# Substitutions in an antibody Fv against a Roseovarius DUF6894 protein

The starting design is an antibody Fv modelled against a DUF6894 family protein from Roseovarius, possibly a single domain of it.

Target: MAHFYFDVNDGRKRSVDDYGVTYNIKDEAKQAAMRELSLIIRDDLPDGERANYVVTVRDETSTPIYVVMAAVMGESLLEYT

Starting design: VH: QVQLVQSGAEVKKPGSSVKVSCKASGGFLYQLRLSWVRQAPGQGLEWMGWIKPSKDKTNYAQKFQGRVIITADESSNTAYMELNSLKSEDTAVYYCAKFSYLPSPDDPGSYGIALDIWGQGTMVTVSS VL: DIVLTQTPLSLPVSLGDQASISCRSSQSLLNSYGDTNLHWYLQKPGQSPKLLIYKVSDRLSGVPDRFSGSGSGTDFTLKISRVEAEDLGVYFCSQVLDIETVTFGAGTKLELK

Predicted starting complex, target first:
């Protein structure tokens, strides 16, 4: 059992996790970070032009041990007559 | 675990405004989607709107459009709901509540989206 | 606008009875992800609403298995197999089809005869 902290940077603001979550092993925390990223994108993903997200996992010593990132960008492909 | 603590009861006169606060702890308001819901005495629940601070976005129920203003102060981790031009029928308990993504036990990629964490409520009484 | 109609509005019971509460939606609640965000809340006197069941049938952690939810599309039901004293209060259904708006039913008061 270990305690992990999940920091989020959405390209506008960095949110440093002071509370954390306990998991049995490190691989569970890595999977949780990827899931967290997907849920942030689902809830935040906007009608905007570009979104960049970084989730960083820190261990109990505040050491970064894992990072997951995503960039989302849409572009219209239009033709006219 | 996120907790939501609201400001105390208020008594207001018709025509005035009220501003109710909702302070988040155990998480960052910036990352939340937070709703306001009211309940008149003996009546049902009425959704007023939500705010998503990370996107600078609000959405108001049509009934309250033009009278309600929902804001967030990220430095104090506090959201606010202001209701203008108060009438006696605005007498109610006002709740803040946050959306949560709740996993389905039998489908790992499936989530429910529900108002899961609620503040304790703020009684607003509008009387002459 | 999505309207949720609950029946009955008042449900008198004796302890140990089975209770059944209906929620009907004015339109299908199946979203584009294939999820149905129809939820059930219990509000006890003087308290905030408490989520019991989400996504039609998923019980929140700590909710007893005597509570069960079912339904699809527009018709949904909450059942309590054996009513206990702590189950008394007002039950609301709620929808969050696309997270843009939230609607509640008018409520069903579960009360002793």
């Amino acid at each position: 059992m270990a305690h992990f902290y999940f920091d989020v940077n959405d390209g506008r603001k960095r949110s440093v996790d002071d509370y954390g979550v306990t998991y049995n092993i490190k691989d569970e925390a890595k999977q949780a970070a990827m899931r967290e990223l997907s849920l942030i994108i689902r809830d935040d993903l906007p009608d905007g032009e570009r979104a960049n997200y970084v989730v960083t996992v820190r261990d109990e010593t505040s050491t970064p041990i894992y990072v997951v990132m995503a960039a989302v960008m849409g572009e219209s492909l239009l033709e006219y007559t | 675990q996120v907790q939501l603590v609201q400001s105390g009861a208020e008594v207001k006169k018709p025509g005035s405004s009220v501003k109710v606060s909702c302070k988040a702890s155990g998480g960052f308001l910036y990352q939340l989607r937070l709703s306001w819901v009211r309940q008149a005495p003996g009546q049902g629940l009425e959704w007023m709107g939500w705010i998503k601070p990370s996107k600078d976005k609000t959405n108001y129920a049509q009934k309250f459009q033009g009278r309600v203003i929902i804001t967030a102060d990220e430095s104090s981790n506090t959201a606010y709901m202001e209701l203008n031009s108060l009438k006696s029928e605005d007498t109610a308990v006002y709740y803040c509540a946050k959306f949560s993504y709740l996993p389905s036990p039998d489908d790992p990629g499936s989530y429910g989206i529900a108002l899961d964490i609620w503040g304790q409520g703020t009684m607003v009484t509008v009387s002459s | 606008d999505i309207v949720l109609t609950q029946t009955p509005l008042s449900l008198p019971v004796s302890l140990g009875d089975q209770a059944s509460i209906s929620c009907r939606s004015s339109q299908s609640l199946l979203n584009s992800y294939g999820d149905t965000n129809l939820h059930w809340y219990l509000q006890k006197p003087g308290q905030s609403p408490k989520l019991l069941i989400y996504k039609v049938s998923d019980r929140l952690s700590g909710v007893p298995d005597r509570f069960s939810g079912s339904g699809s599309g527009t018709d949904f039901t909450l059942k309590i197999s054996r009513v206990e004293a702590e189950d008394l209060g007002v039950y609301f259904c709620s929808q969050v089809l696309d997270i843009e708006t939230v609607t509640f039913g008018a409520g069903t008061k579960l009360e002793l005869k």

Numbering is sequential along each chain. CDR-H1 lies on the target's V8 and the loop from D10 to V16. Along a target helix, VH Y101 and Y111 pack against L39, VH R33 and K52 pair with D43, and VL D35 pairs with R42. All structures and outcomes here are computed, not measured.

## VH Y30→W, K55→R and D56→W

VH Y30 hydrogen-bonds to target D10 and packs against K13. In CDR-H2, K55 rests on target D44 and D56 grazes R12. The predicted interface is far worse than the starting design's. No reliable pose emerges, and the three effects cannot be separated.

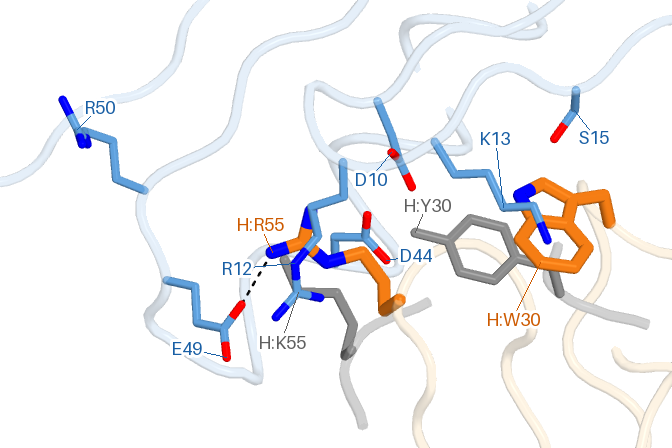
VH K55→R and Y30→W near target D10, R12 and D44, with old side chains gray, new ones orange and target residues blue. These views use one predicted model apiece and draw its polar contacts as dashes; a bond that most other predictions lack is treated as absent in the text.

## VH G109→Y

This CDR-H3 glycine has no stable target contact. The substitution seems to leave predicted affinity intact. Tyrosine finds no lasting partner either, so the design stays unchanged.

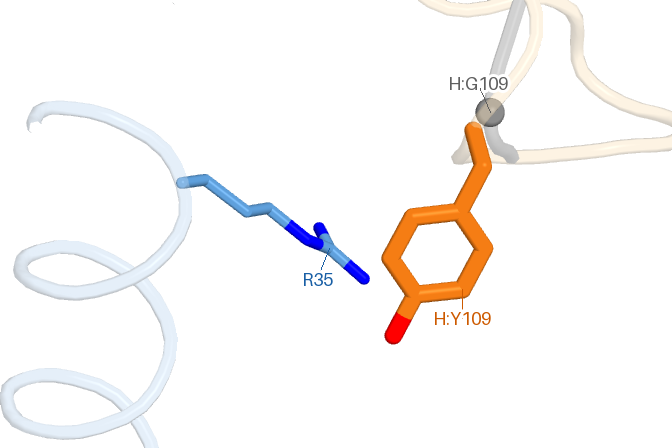
VH G109→Y with target R35.

## VH G26→N and K55→W

VH G26, in CDR-H1, brushes target Y19, while K55 lies against D44. The model says the pair greatly weakens the interface, and it cannot place the variant confidently. Losing a positive charge beside an aspartate may hurt, but neither substitution is isolated.

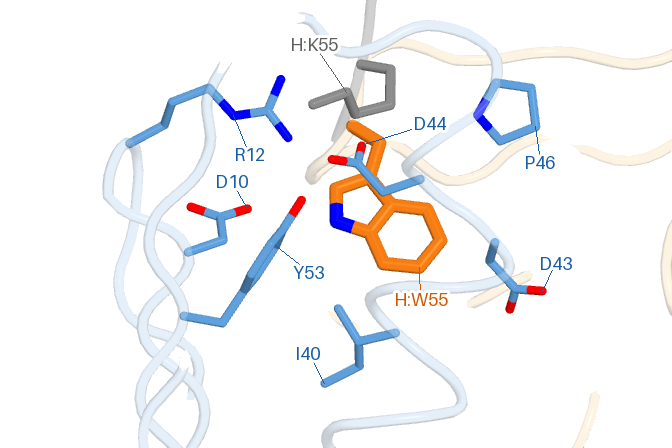
VH K55→W near target R12, D43 and D44.

## VH G26→Y, D56→G and Y101→R

VH G26 and D56 skim target Y19 and R12, respectively. Y101, in CDR-H3, packs against target L39, R42 and D43 and hydrogen-bonds to D43. Predicted binding is down, and the pose is uncertain. One possible cause is trading a well-packed ring for a positive charge near target R42.

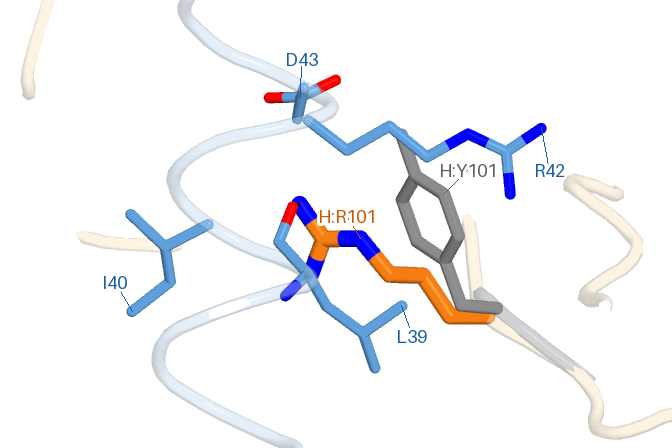
VH Y101→R with target L39, R42 and D43.

## VH L29→T

This CDR-H1 leucine makes no steady target contact. The predicted interface improves, and the variant becomes the running best.

Threonine only grazes target S15, but its neighbours shift. VH Y30 gains packing against target V8, S15 and I40 while leaving K13, and VH F28 releases S15 and V16. The smaller, β-branched residue probably helps indirectly, reshaping the loop so that Y30 sits more snugly.

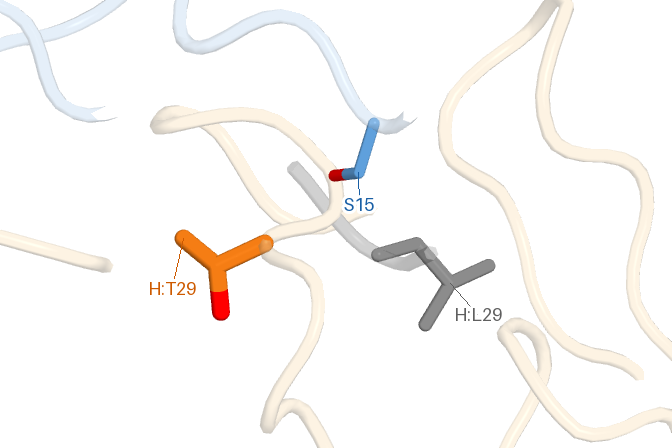
VH L29→T near target S15, with the old binder laid onto the new pose.

## VL I99→K

This CDR-L3 isoleucine lightly touches target D43. Lysine seems to leave predicted affinity about the same and is not kept. It packs against D43 without forming a salt bridge, a reminder that opposite charges do not always pair.

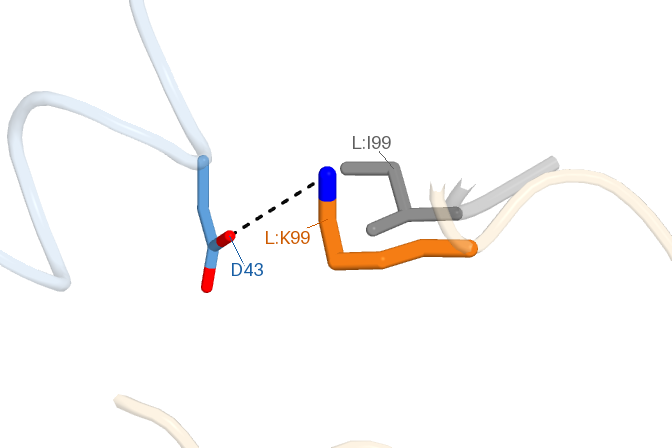
VL I99→K beside target D43.

## VH Y30→V

VH Y30 now packs against target V8, D10, S15 and I40. It hydrogen-bonds to D10 and D44, and through its backbone to S15. The model says valine weakens the interface sharply, leaving no dependable pose. Valine is hydrophobic, but presumably lacks the reach and hydroxyl needed to serve both the greasy and the acidic parts of this site.

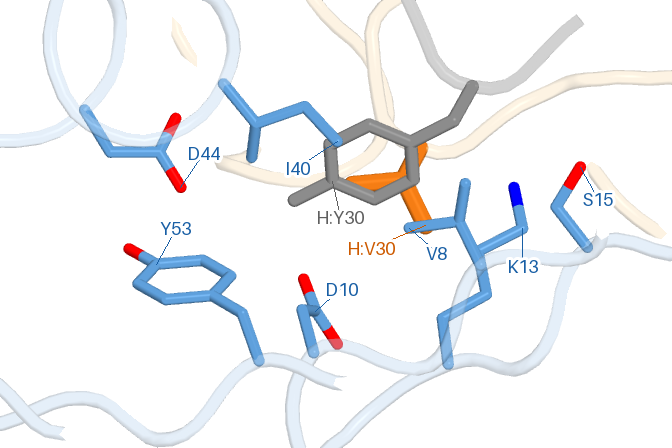
VH Y30→V among target V8, D10, I40 and D44.

## VH T29→S, VH Y30→T and VL Y33→D

VH T29 brushes target S15, VH Y30 fills the site just described, and VL Y33, in CDR-L1, lies against target R42. Predicted binding is far down, with no trustworthy pose. Shortening Y30 could suffice to explain this, given the valine result, though the other substitutions may contribute.

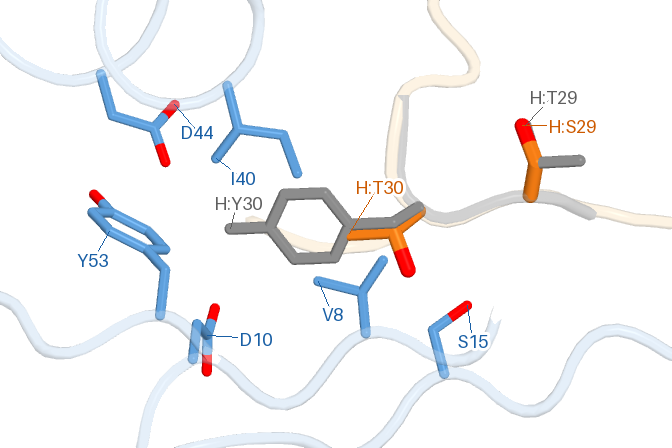
VH Y30→T and T29→S near target D10, S15 and I40, with the variant laid onto the earlier design's pose.

## VH Q31→Y

In the running best, this CDR-H1 glutamine packs against target I40 and hydrogen-bonds to D43. The predicted interface with tyrosine is far worse. The ring lies against target E36 instead, suggesting that it fits poorly in the space glutamine occupied.

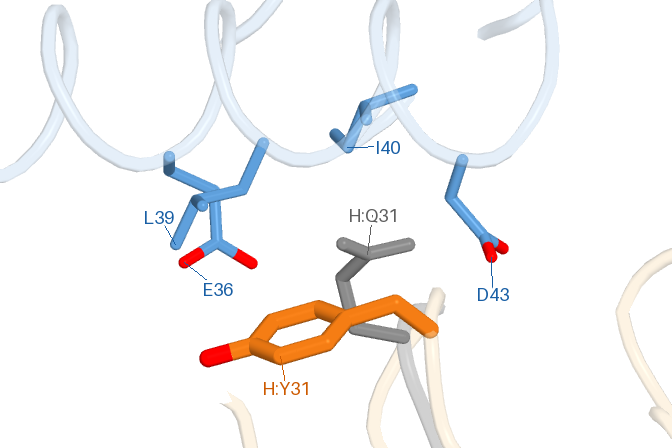
VH Q31→Y with target E36, I40 and D43.

## VH Q31→S and VL Y33→D

VH Q31 touches target I40 and D43, and VL Y33 rests on R42. The pair seems to diminish predicted affinity. Serine hydrogen-bonds to target E36 and VH R33 gains a salt bridge to D43, but the new aspartate has no steady contact. Lost packing at either position may outweigh the polar gains.

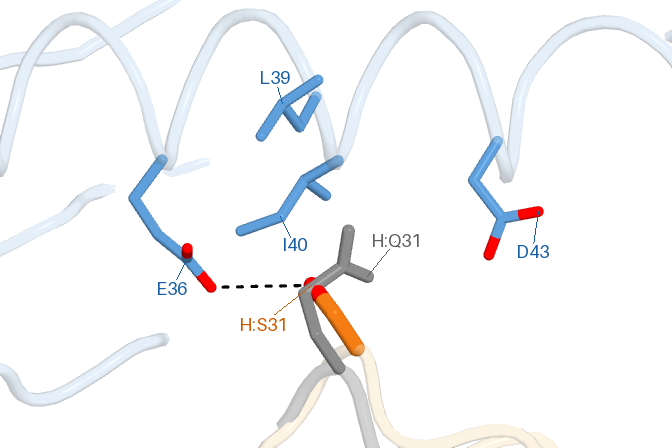
VH Q31→S with target E36, I40 and D43.

## VH S54→Y and K55→W

In CDR-H2, the S54 backbone hydrogen-bonds to target R12, and K55 now forms a salt bridge with D44. The model says the interface weakens greatly, and the pose is unresolved. Two large rings may crowd this loop, and tryptophan cannot replace the charge pair.

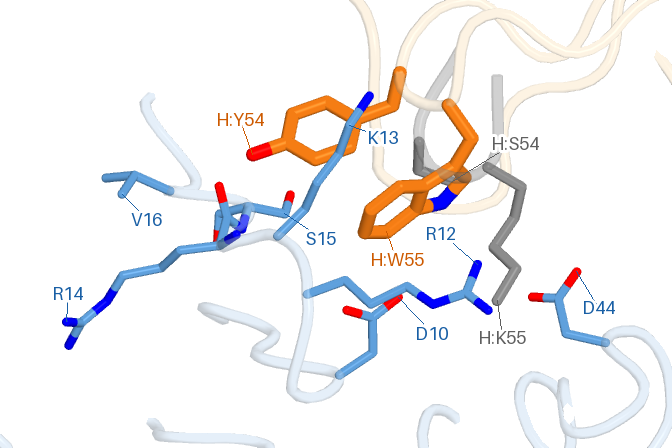
VH K55→W and S54→Y near target R12 and D44.

## VH G26→Y, VH K55→R and VL D35→E

VH G26 grazes target Y19, VH K55 pairs with D44, and VL D35 pairs with R42. Predicted binding is up, and all three substitutions enter the running best.

VH Y26 packs against target Y19, and the VH G27 backbone gains a hydrogen bond to D18. Arginine and glutamate preserve their salt bridges, although VH R55 approaches the like-charged target R12. Added contact with charges conserved is a plausible explanation, but no single substitution can take the credit.

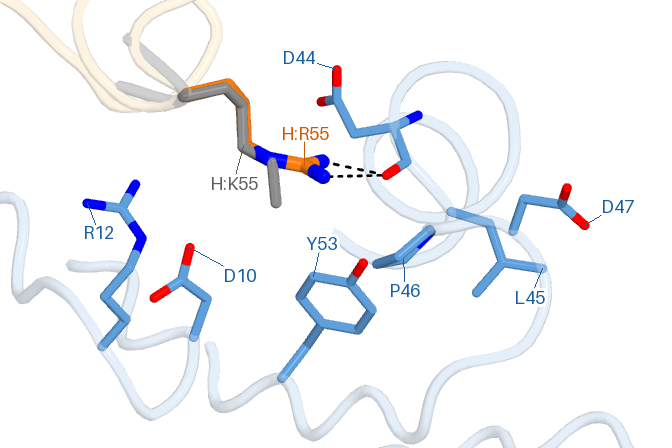
VH K55→R with target D10, R12 and D44.

## VH Y26→A

The newly placed tyrosine packs against target Y19. With alanine, the predicted interface is about equal to the running best's, so tyrosine stays. Alanine still contacts Y19, which suggests that the ring is dispensable.

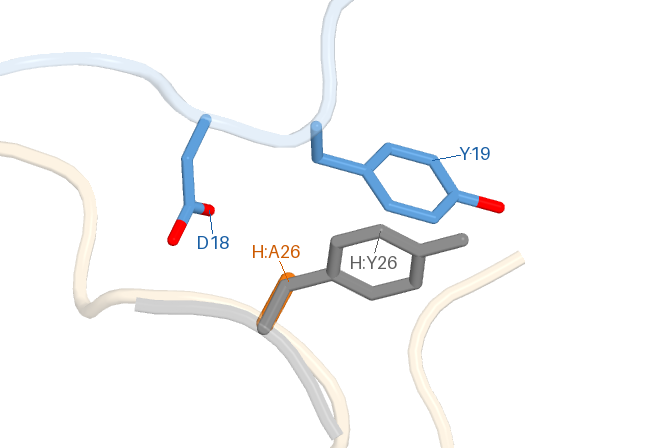
VH Y26→A beside target D18 and Y19.

## VH Y30→D, P53→W and Y111→H

VH Y30 holds its site around target D10 and I40. The P53 backbone, in CDR-H2, hydrogen-bonds to target K13, and Y111, in CDR-H3, covers L39. The trio seems to cut predicted affinity steeply, and no confident pose remains. Aspartate would remove the ring at 30 and might repel target D10, though the other substitutions could also hurt.

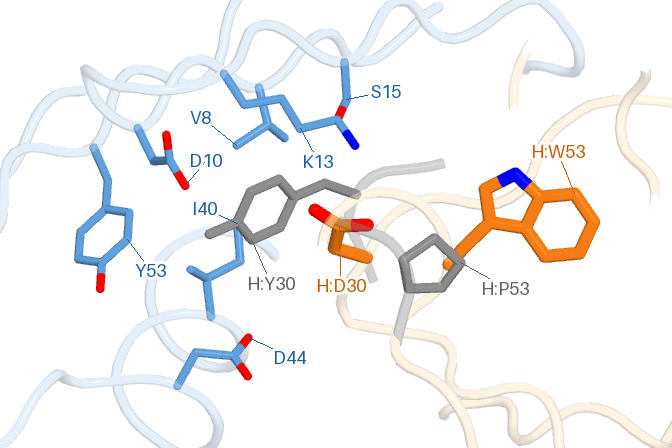
VH Y30→D and P53→W near target D10, K13 and I40, with the variant laid onto the earlier design's pose.

## VH Q31→L and F99→L

VH Q31 packs against target I40, while F99, in CDR-H3, has no stable target contact. The model says the pair strengthens the interface, and both are kept.

VH L31 packs against target L39, I40 and D43. VH Y30 gains packing on D44, and VH R33 and K52 gain salt bridges to D43. Leucine plausibly suits this hydrophobic patch better than glutamine, tyrosine or serine. VH L99 still has no steady contact, but an indirect contribution cannot be excluded.

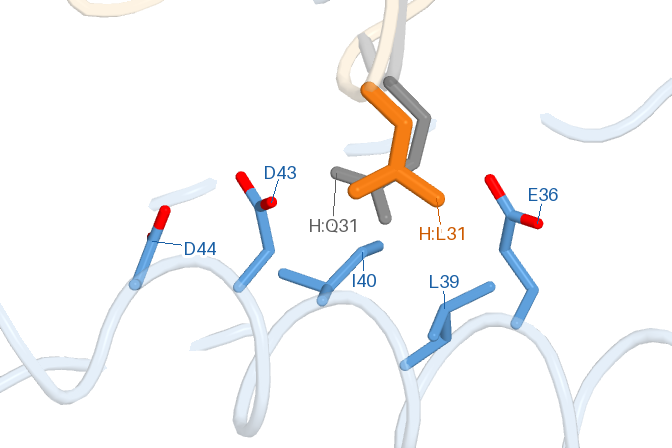
VH Q31→L with target L39, I40 and D43.

## The final design and what the target wants

The best design carries VH G26→Y, L29→T, Q31→L, K55→R and F99→L, plus VL D35→E. Its interface is confidently modelled and predicted to be far better than at the start.

Final design: VH: QVQLVQSGAEVKKPGSSVKVSCKASYGFTYLLRLSWVRQAPGQGLEWMGWIKPSRDKTNYAQKFQGRVIITADESSNTAYMELNSLKSEDTAVYYCAKLSYLPSPDDPGSYGIALDIWGQGTMVTVSS VL: DIVLTQTPLSLPVSLGDQASISCRSSQSLLNSYGETNLHWYLQKPGQSPKLLIYKVSDRLSGVPDRFSGSGSGTDFTLKISRVEAEDLGVYFCSQVLDIETVTFGAGTKLELK

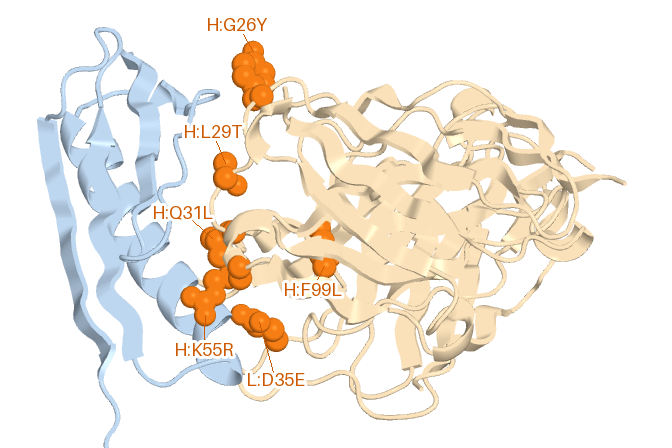
The whole final complex, with the target pale blue, the binder pale orange and side chains that differ from the start as orange spheres.

The predictions favor an interface centred on CDR-H1. Tyrosine at VH 30 links target V8 and I40 with the acids D10 and D44, apparently helped by threonine at VH 29. A medium-sized aliphatic residue at VH 31 joins VH Y101 and Y111 around target L39. At VH 26, alanine serves about as well as tyrosine.

Around this core, the modelled interface pairs charges. VH R33, K52, R55 and K57 meet the target's acidic D43, D44 and D47. Target R42 takes an acid at VL 35 and a ring at VL 33, and target K13 pairs with VH E74.

The predictions argue against replacing VH Y30 or putting tyrosine at VH 31. Tryptophan in CDR-H2 and aspartate at VL 33 also look unfavorable, though they appear only in combination with other substitutions.